Client: The target is an ECF-subfamily RNA polymerase sigma-70 factor from Prolixibacteraceae.

Target sequence: MTTGEFEQLIAKQKDKLYRFAFSILKNNEDAQDAVQELVVKLWGNKKSLDKTRNLESYCLNTLKNHCFDLLRKEKHKIDYQNSNVHNVAIDPDLENLDLVEKLRHELQNLPRQQRLAVELKDFQGYNYEEISEILEQSINAVRTNVSRGRKKLHEIFKEELKYADYI

Starting binder: MESARERLERLRERFEALRDSDDPRHWLFAGAFTVIFNVFEEPGDDDDEVYEALVRLGEAILRFLE

Here is the predicted structure of the unmutated complex.
């Protein structure tokens, strides 16, 4: 792969890679760093990229593994220390969005495969076939994980949604 | 007058567009709404109270983002 081909690949994928890293790491700076580290890794191995049949899935899968390695080393501290400033409410009306903040917390409590499946399906808008390639799971496994994750969230939120006040 | 279901569909479409925004607040909160919407759209749950609650949530998020 030439330098120009590599640069075109990265330019084409960068926004998608960033959004995916953010969906896992929940932090701007950490997501940007993870994408940059992926870019450096891909550059060091760019000859092997010519042999990769589904390069987008490879990049997203590699980024997923890197992000989870980061979470194991720096787990919740990264989330809390570098949380999006939007979570530190300046507007009094942010209390009306407690349901959204609780959702973000409860997503973290889902089993990993259910969390990944729900985040890719519902946050990122991937279809089941795309998620199957990214996570290296059968389509049936992806469907099951989405369904199970959504069911757990439904049980947690069914009463709170109805009684929430968003004045 | 629109039904709650009609208002909810317009909100869903608007949040899908926000998911493509360059602003992290936009796609973060659009994603949160989409998760909650899909969690409550399960088959057989045809509850107008749920639709109204989803509309209230989506409108509150849009006010926050503006």
């Amino acid at each position: 792969m030439t330098t120009g081909e590599f640069e075109q690949l990265i330019a084409k994928q960068k926004d998608k890679l960033y959004r995916f890293a953010f969906s896992i790491l929940k932090n701007n700076e950490d997501a940007q760093d993870a994408v940059q580290e992926l870019v450096v890794k891909l550059w060091g191995n760019k000859k092997s990229l010519d042999k990769t049949r589904n390069l987008e899935s490879y990049c997203l899968n590699t980024l997923k593994n890197h992000c989870f390695d980061l979470l194991r080393k720096e787990k919740h501290k990264i989330d809390y220390q570098n949380s999006n400033v939007h979570n530190v409410a300046i507007d009094p009306d942010l209390e009306n969005l407690d349901l959204v903040e609780k959702l973000r917390h409860e997503l973290q409590n889902l089993p990993r495969q259910q969390r990944l499946a729900v985040e890719l399906k519902d946050f990122q808008g991937y279809n089941y076939e795309e998620i199957s390639e990214i996570l290296e799971q059968s389509i049936n496994a992806v469907r099951t994980n989405v369904s199970r994750g959504r069911k757990k969230l439904h049980e947690i939120f069914k009463e709170e949604l109805k009684y929430a006040d968003y004045i | 007058m629109e039904s709650a279901r009609e208002r909810l569909e317009r909100l869903r479409e608007r949040f899908e567009a926000l998911r493509d925004s360059d602003d992290p607040r936009h796609w973060l909160f659009a994603g949160a709404f989409t998760v909650i919407f899909n969690v409550f759209e399960e088959p057989g749950d045809d509850d107008d109270e749920v639709y109204e609650a989803l509309v209230r949530l989506g409108e509150a998020i849009l006010r926050f983002l503006e």

Consultant: Every structure here is predicted, and every outcome is inferred from those structures without any measurement.

Client: How does the candidate E49M/F64I compare with the starting binder?

Consultant: It ranks about the same, so the start remains the reference. In binder helix 3, M49 gives up a faint contact with target K162, while I64 keeps target L97 but loses L94. Neither lost contact appears essential.

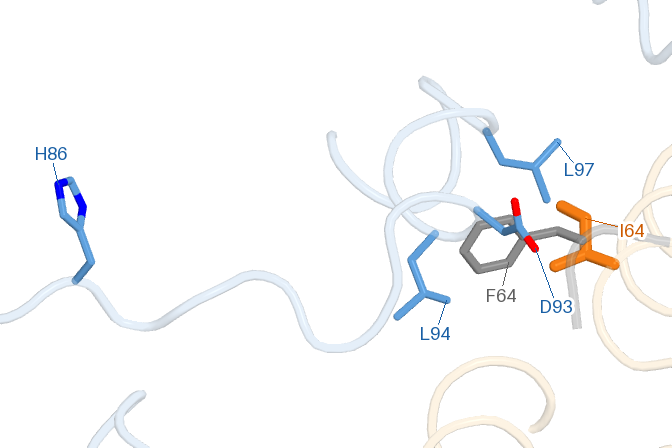
F64I near target L94 and L97, with the old side chain gray, the new one orange and target residues blue. Here and below, any dashes link polar atoms that lie close in one sampled model; only those that persist from model to model count as bonds in the text.

Client: What about F29L/G31V, in helix 2?

Consultant: That is a large predicted loss, with no reliable placement of the binder. In the reference, F29 rests on target L97 and V100, and G31 grazes target D122 and F123. Leucine may cover the hydrophobic patch less well, or valine may crowd a spot that suits glycine, but the effects cannot be separated.

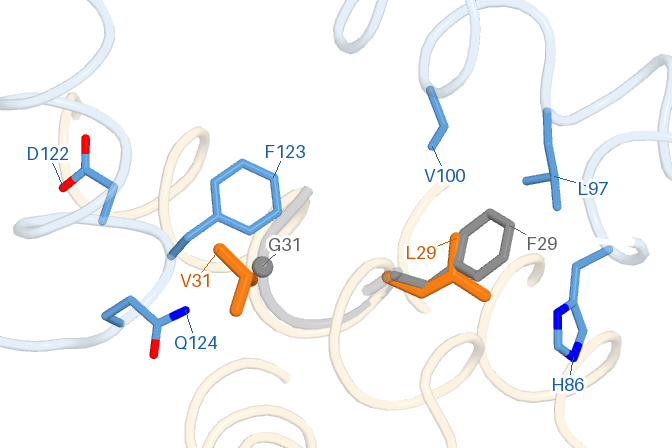
F29L/G31V laid onto the reference pose, near target L97, V100, D122 and F123.

Client: And V39Q/R56V?

Consultant: It ranks far worse, and its pose is uncertain. V39 in helix 2 normally sits against target R150, L153 and H154, while R56 in helix 3 hydrogen-bonds to the backbone of target K162 and leans on Y166. The longer, polar glutamine may fit poorly, and valine cannot replace arginine's side-chain bond. Either could contribute.

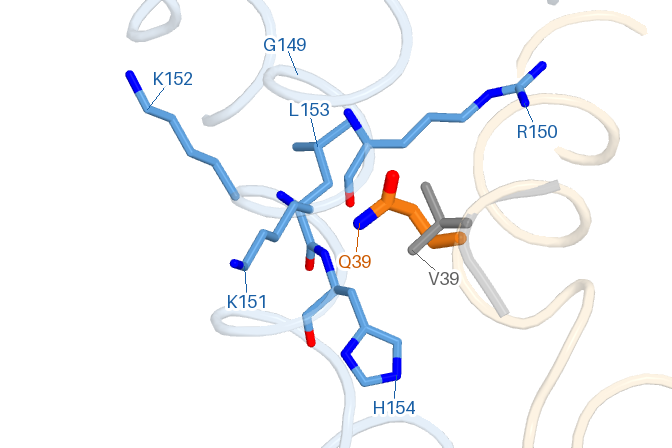
V39Q laid onto the reference pose, beside target R150, L153 and H154.

Client: What does E42T do on its own?

Consultant: The ranking holds level, and the change is not kept. E42 in helix 2 has no consistent partner here, and threonine only brushes target R150. Elsewhere, binder E49 gains a salt bridge to target K162, and binder T34 leaves target D122.

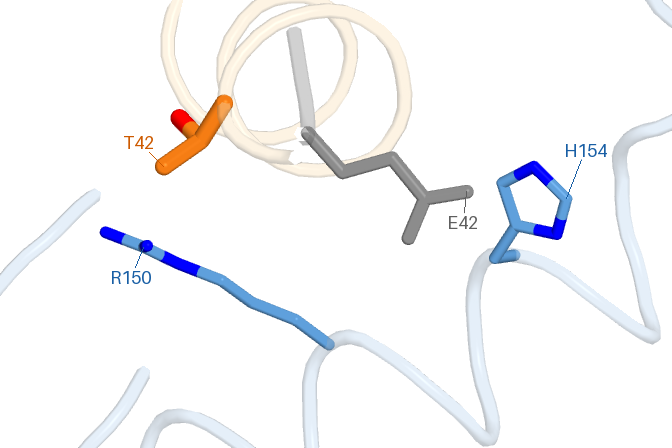
E42T near target R150 and H154.

Client: How does D45S/V50E fare?

Consultant: The modelled interface deteriorates. Loop position 45 has no lasting target contact before or after. V50 in helix 3 has none either, while E50 just reaches target H154, L161 and K162. These contacts do not explain the loss, though a charge replacing valine might disturb the binder's own packing.

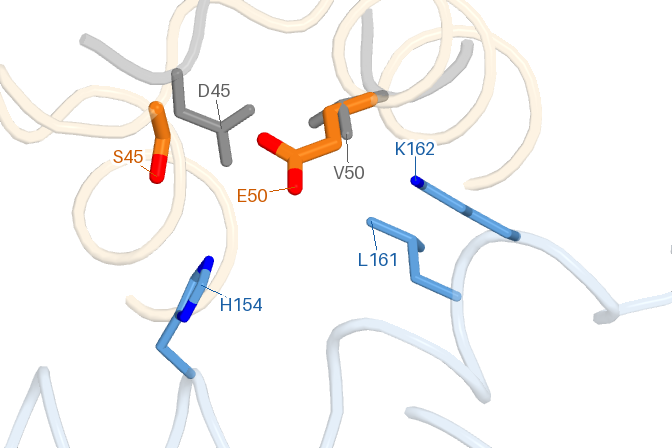
D45S/V50E with target H154, L161 and K162.

Client: What happens with R25K/W27R?

Consultant: It ranks better and becomes the reference, with both changes carried forward. In helix 2, W27 lies against the target's R19 and F22, whereas R27 forms a salt bridge with target D15. Position 25 has no steady partner either way, so the new charge pair is the likelier cause, though it is not isolated.

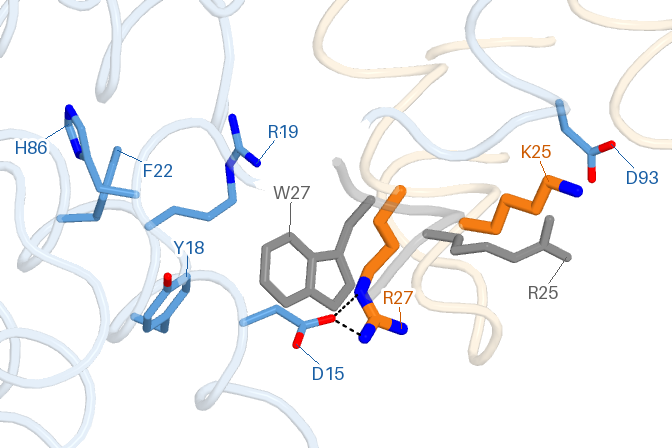
R25K/W27R with target D15, R19 and F22.

Client: Where does N38E/F64L land?

Consultant: Far below the reference. N38 in helix 2 hydrogen-bonds to target D122. Glutamate gains a salt bridge to target R150 but loses that bond and puts a negative charge beside D122, so repulsion is a plausible cause. L64 keeps target L97 and adds N96, which looks milder, although it may share the responsibility.

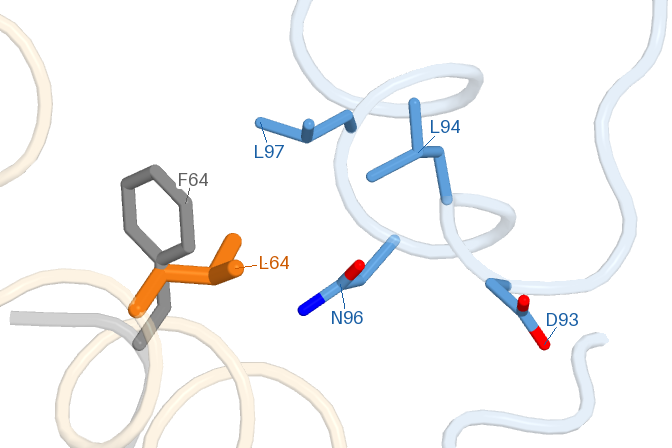
F64L near target N96 and L97.

Client: And the pair G31L/I61E?

Consultant: The modelled interface deteriorates sharply, and the binder shifts. L31 only skims target F123, while position 61 in helix 3 trades hydrophobic contact with target L97 for a hydrogen bond to N96. Binder R27, L28 and F29 lose their contacts with target D15, F123 and V100, respectively. Both candidates that enlarge G31 fare badly, suggesting limited room, but each carries another change.

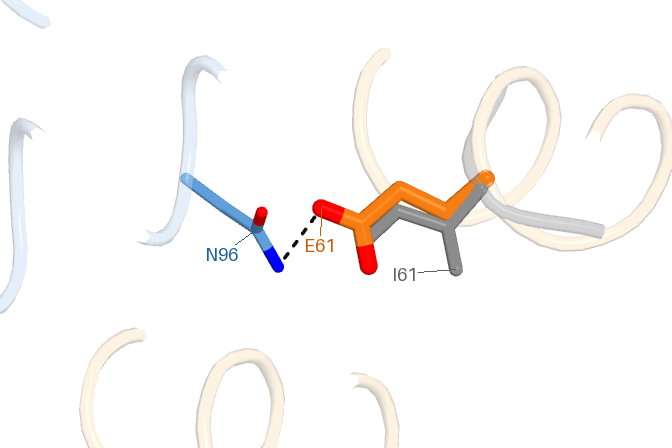
I61E beside target N96, with the old binder laid onto the new pose.

Client: What comes of V35T?

Consultant: A predicted gain, and it joins the reference. V35 in helix 2 touches target L103, D122 and F123. Threonine keeps the packing against L103 and D122 and hydrogen-bonds to the backbone of F123. It probably suits this partly polar site because it offers a hydroxyl within valine's shape. The binder's R19 also gains bonds to the backbone of target D122 and F123, and binder A32 meets F123.

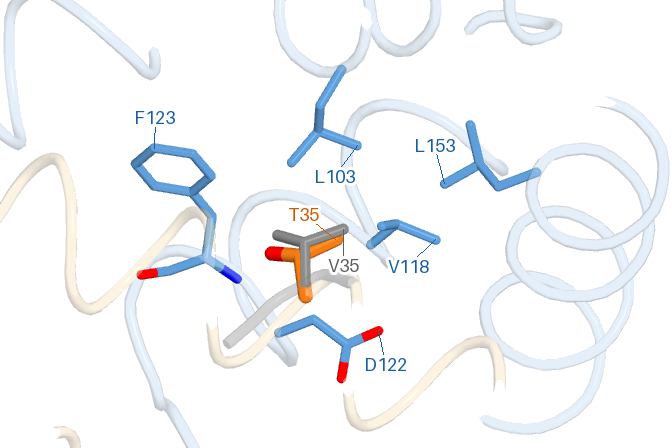
V35T among target L103, D122 and F123.

Client: How about I36E/F64I?

Consultant: It ranks far worse, and no trustworthy pose emerges. In the reference, I36 in helix 2 nestles against target L99 and L103, and F64 touches target D93, L94 and L97. Since F64I is tolerated in an earlier pairing, suspicion falls mainly on placing a charge against those leucines at position 36.

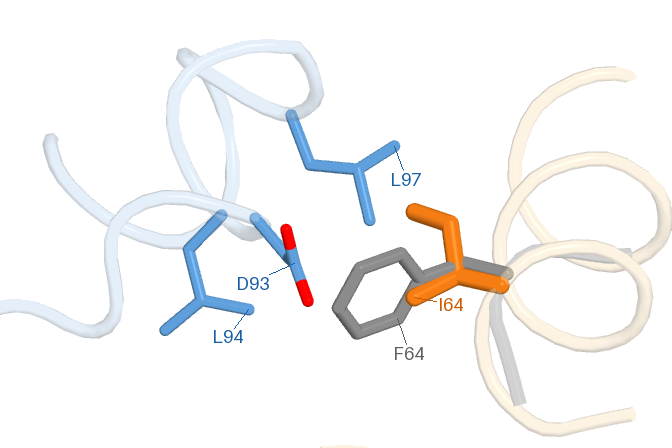
F64I laid onto the reference pose, near target D93, L94 and L97.

Client: What is the effect of F40Q?

Consultant: A large predicted loss from this change alone. F40 in helix 2 fits against target H154, F157, K158 and L161, whereas glutamine makes only a hydrogen bond to H154. The binder moves, bringing its R27 near the like-charged target R19. The broad nonpolar ring appears to anchor the pose in a way that a polar bond cannot.

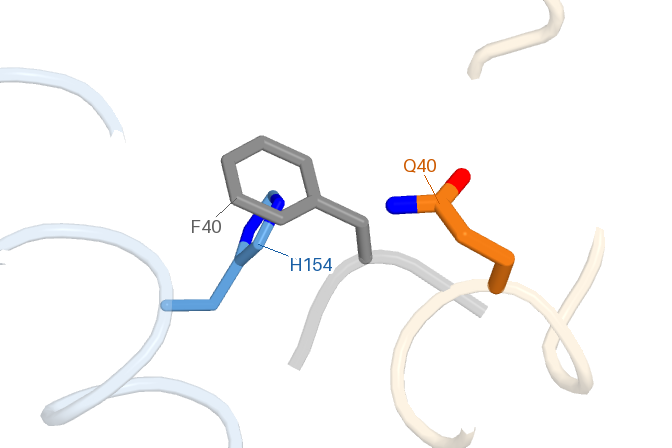
F40Q beside target H154, with the old binder laid onto the new pose.

Client: And P43A/L57F?

Consultant: The modelled interface improves, and both changes enter the reference. In helix 3, F57 keeps leucine's contacts with target L99 and Y166 and extends to V100 and L161. Position 43 touches target H154 either way. Binder I36 also picks up target F157, though binder R19 loses some contacts. The ring may fill the hydrophobic surface more fully, and alanine may suit helix 2 better than proline, so neither gets sole credit.

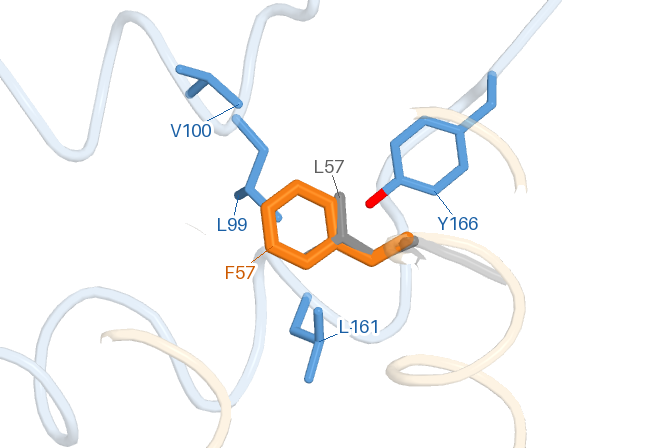
L57F among target L99, V100, L161 and Y166.

Client: How does D45L/R63Q compare?

Consultant: It is roughly a tie, so the reference stands. Loop residue D45 now hydrogen-bonds to target H154, and R63 in helix 3 lightly touches target Y166. Neither replacement holds a contact. New salt bridges from binder D47 and E49 to target K162 may compensate, or the lost contacts may matter little.

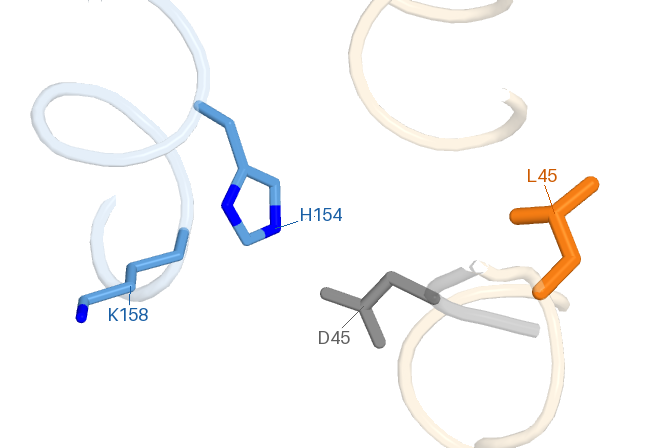
D45L near target H154 and K158.

Client: What does A60R bring?

Consultant: Neither a predicted gain nor a loss, and alanine stays. A60 in helix 3 meets target Y166, while arginine lies along target L97 and bonds to the backbone of N96. Meanwhile, binder R56 and F57 lose Y166, and R56 loses its bond to target K162. It looks like an even exchange.

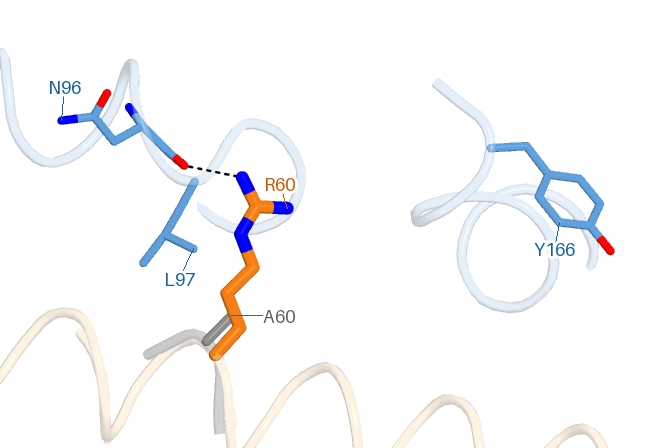
A60R with target N96, L97 and Y166.

Client: What about R19P/F64N?

Consultant: That candidate ranks worse. Proline removes the bond from binder R19 to the backbone of target D122, and may distort helix 1. Asparagine at 64 replaces packing on target L97 with only glancing contact there and at N96. Helix strain and lost hydrophobic cover are both plausible causes.

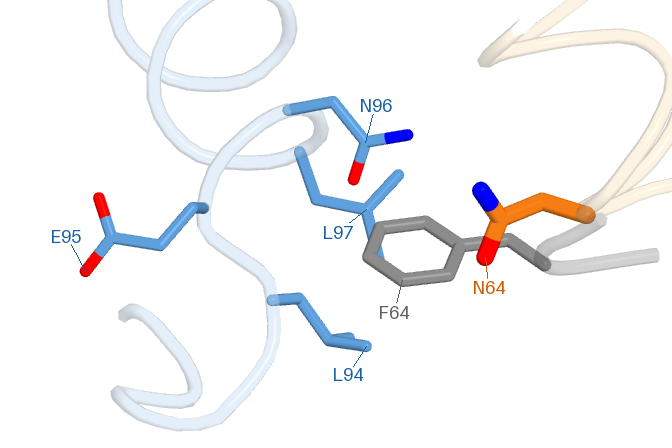
F64N near target N96 and L97.

Client: And F64Y by itself?

Consultant: The ranking is essentially unchanged, so F64 is retained. Tyrosine preserves the contact with target L97 and adds N96, suggesting room for a hydroxyl. Binder R19 loses its bond to target D122 here too, so that bond seems dispensable.

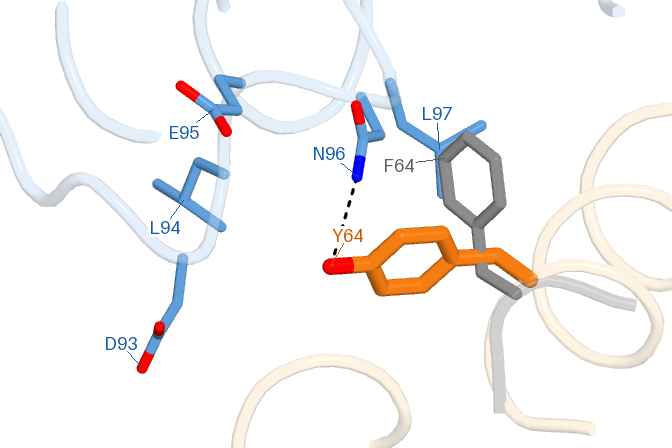
F64Y beside target N96 and L97.

Client: How does V39S/A43Q turn out?

Consultant: It comes out about even and is not adopted. In helix 2, serine keeps target R150 and H154 but loses L153, while Q43 adds target K151 to its contact with H154. A small polar residue is therefore tolerated at 39, at least alongside Q43. If V39Q contributes to the earlier loss, size may matter more than polarity.

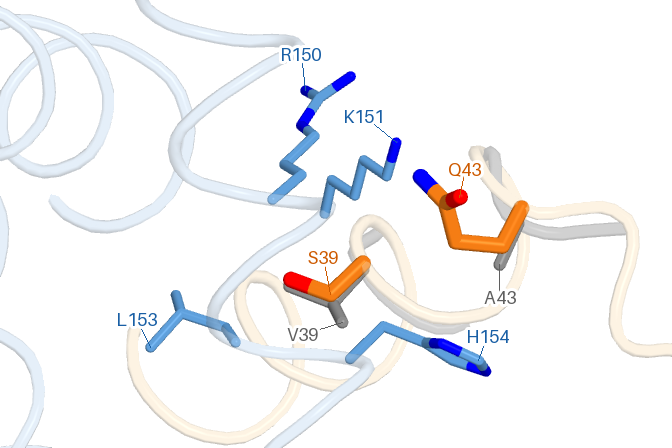
V39S/A43Q with target R150, K151, L153 and H154.

Client: Which design is best overall?

Consultant: The one carrying R25K/W27R/V35T/P43A/L57F, which ranks far better than the start and has a confidently predicted interface.

Final sequence: MESARERLERLRERFEALRDSDDPKHRLFAGAFTTIFNVFEEAGDDDDEVYEALVRFGEAILRFLE

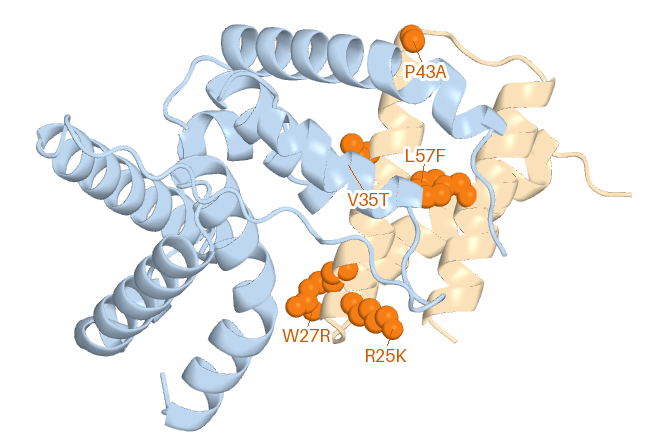
The final complex, with the target pale blue, the binder pale orange and side chains that differ from the start as orange spheres.

Client: What does this target want from a binder?

Consultant: The predictions favor a hydrophobic face built from helices 2 and 3. The clearest case is aromatic F40, against target H154, F157, K158 and L161. Nonpolar I36 covers target L103 and F157, F57 spans target L99, V100, L161 and Y166, and F29 covers target L97 and V100.

Around that face, they favor matched polar groups: threonine at 35, a neutral hydrogen-bonding residue at 38 beside target D122, and a positive charge at 27 facing target D15. Of these, only threonine's benefit is isolated, and its hydrogen bond is not evident in the final model. Position 39 seems to suit a small side chain, while 64 accepts phenylalanine, tyrosine or isoleucine.

The predictions argue against trading the ring at 40 for glutamine. More tentatively, because the changes come in pairs, they disfavor negative charge at 36, 38, 50 or 61, added bulk at 31 or 39, and proline at 19.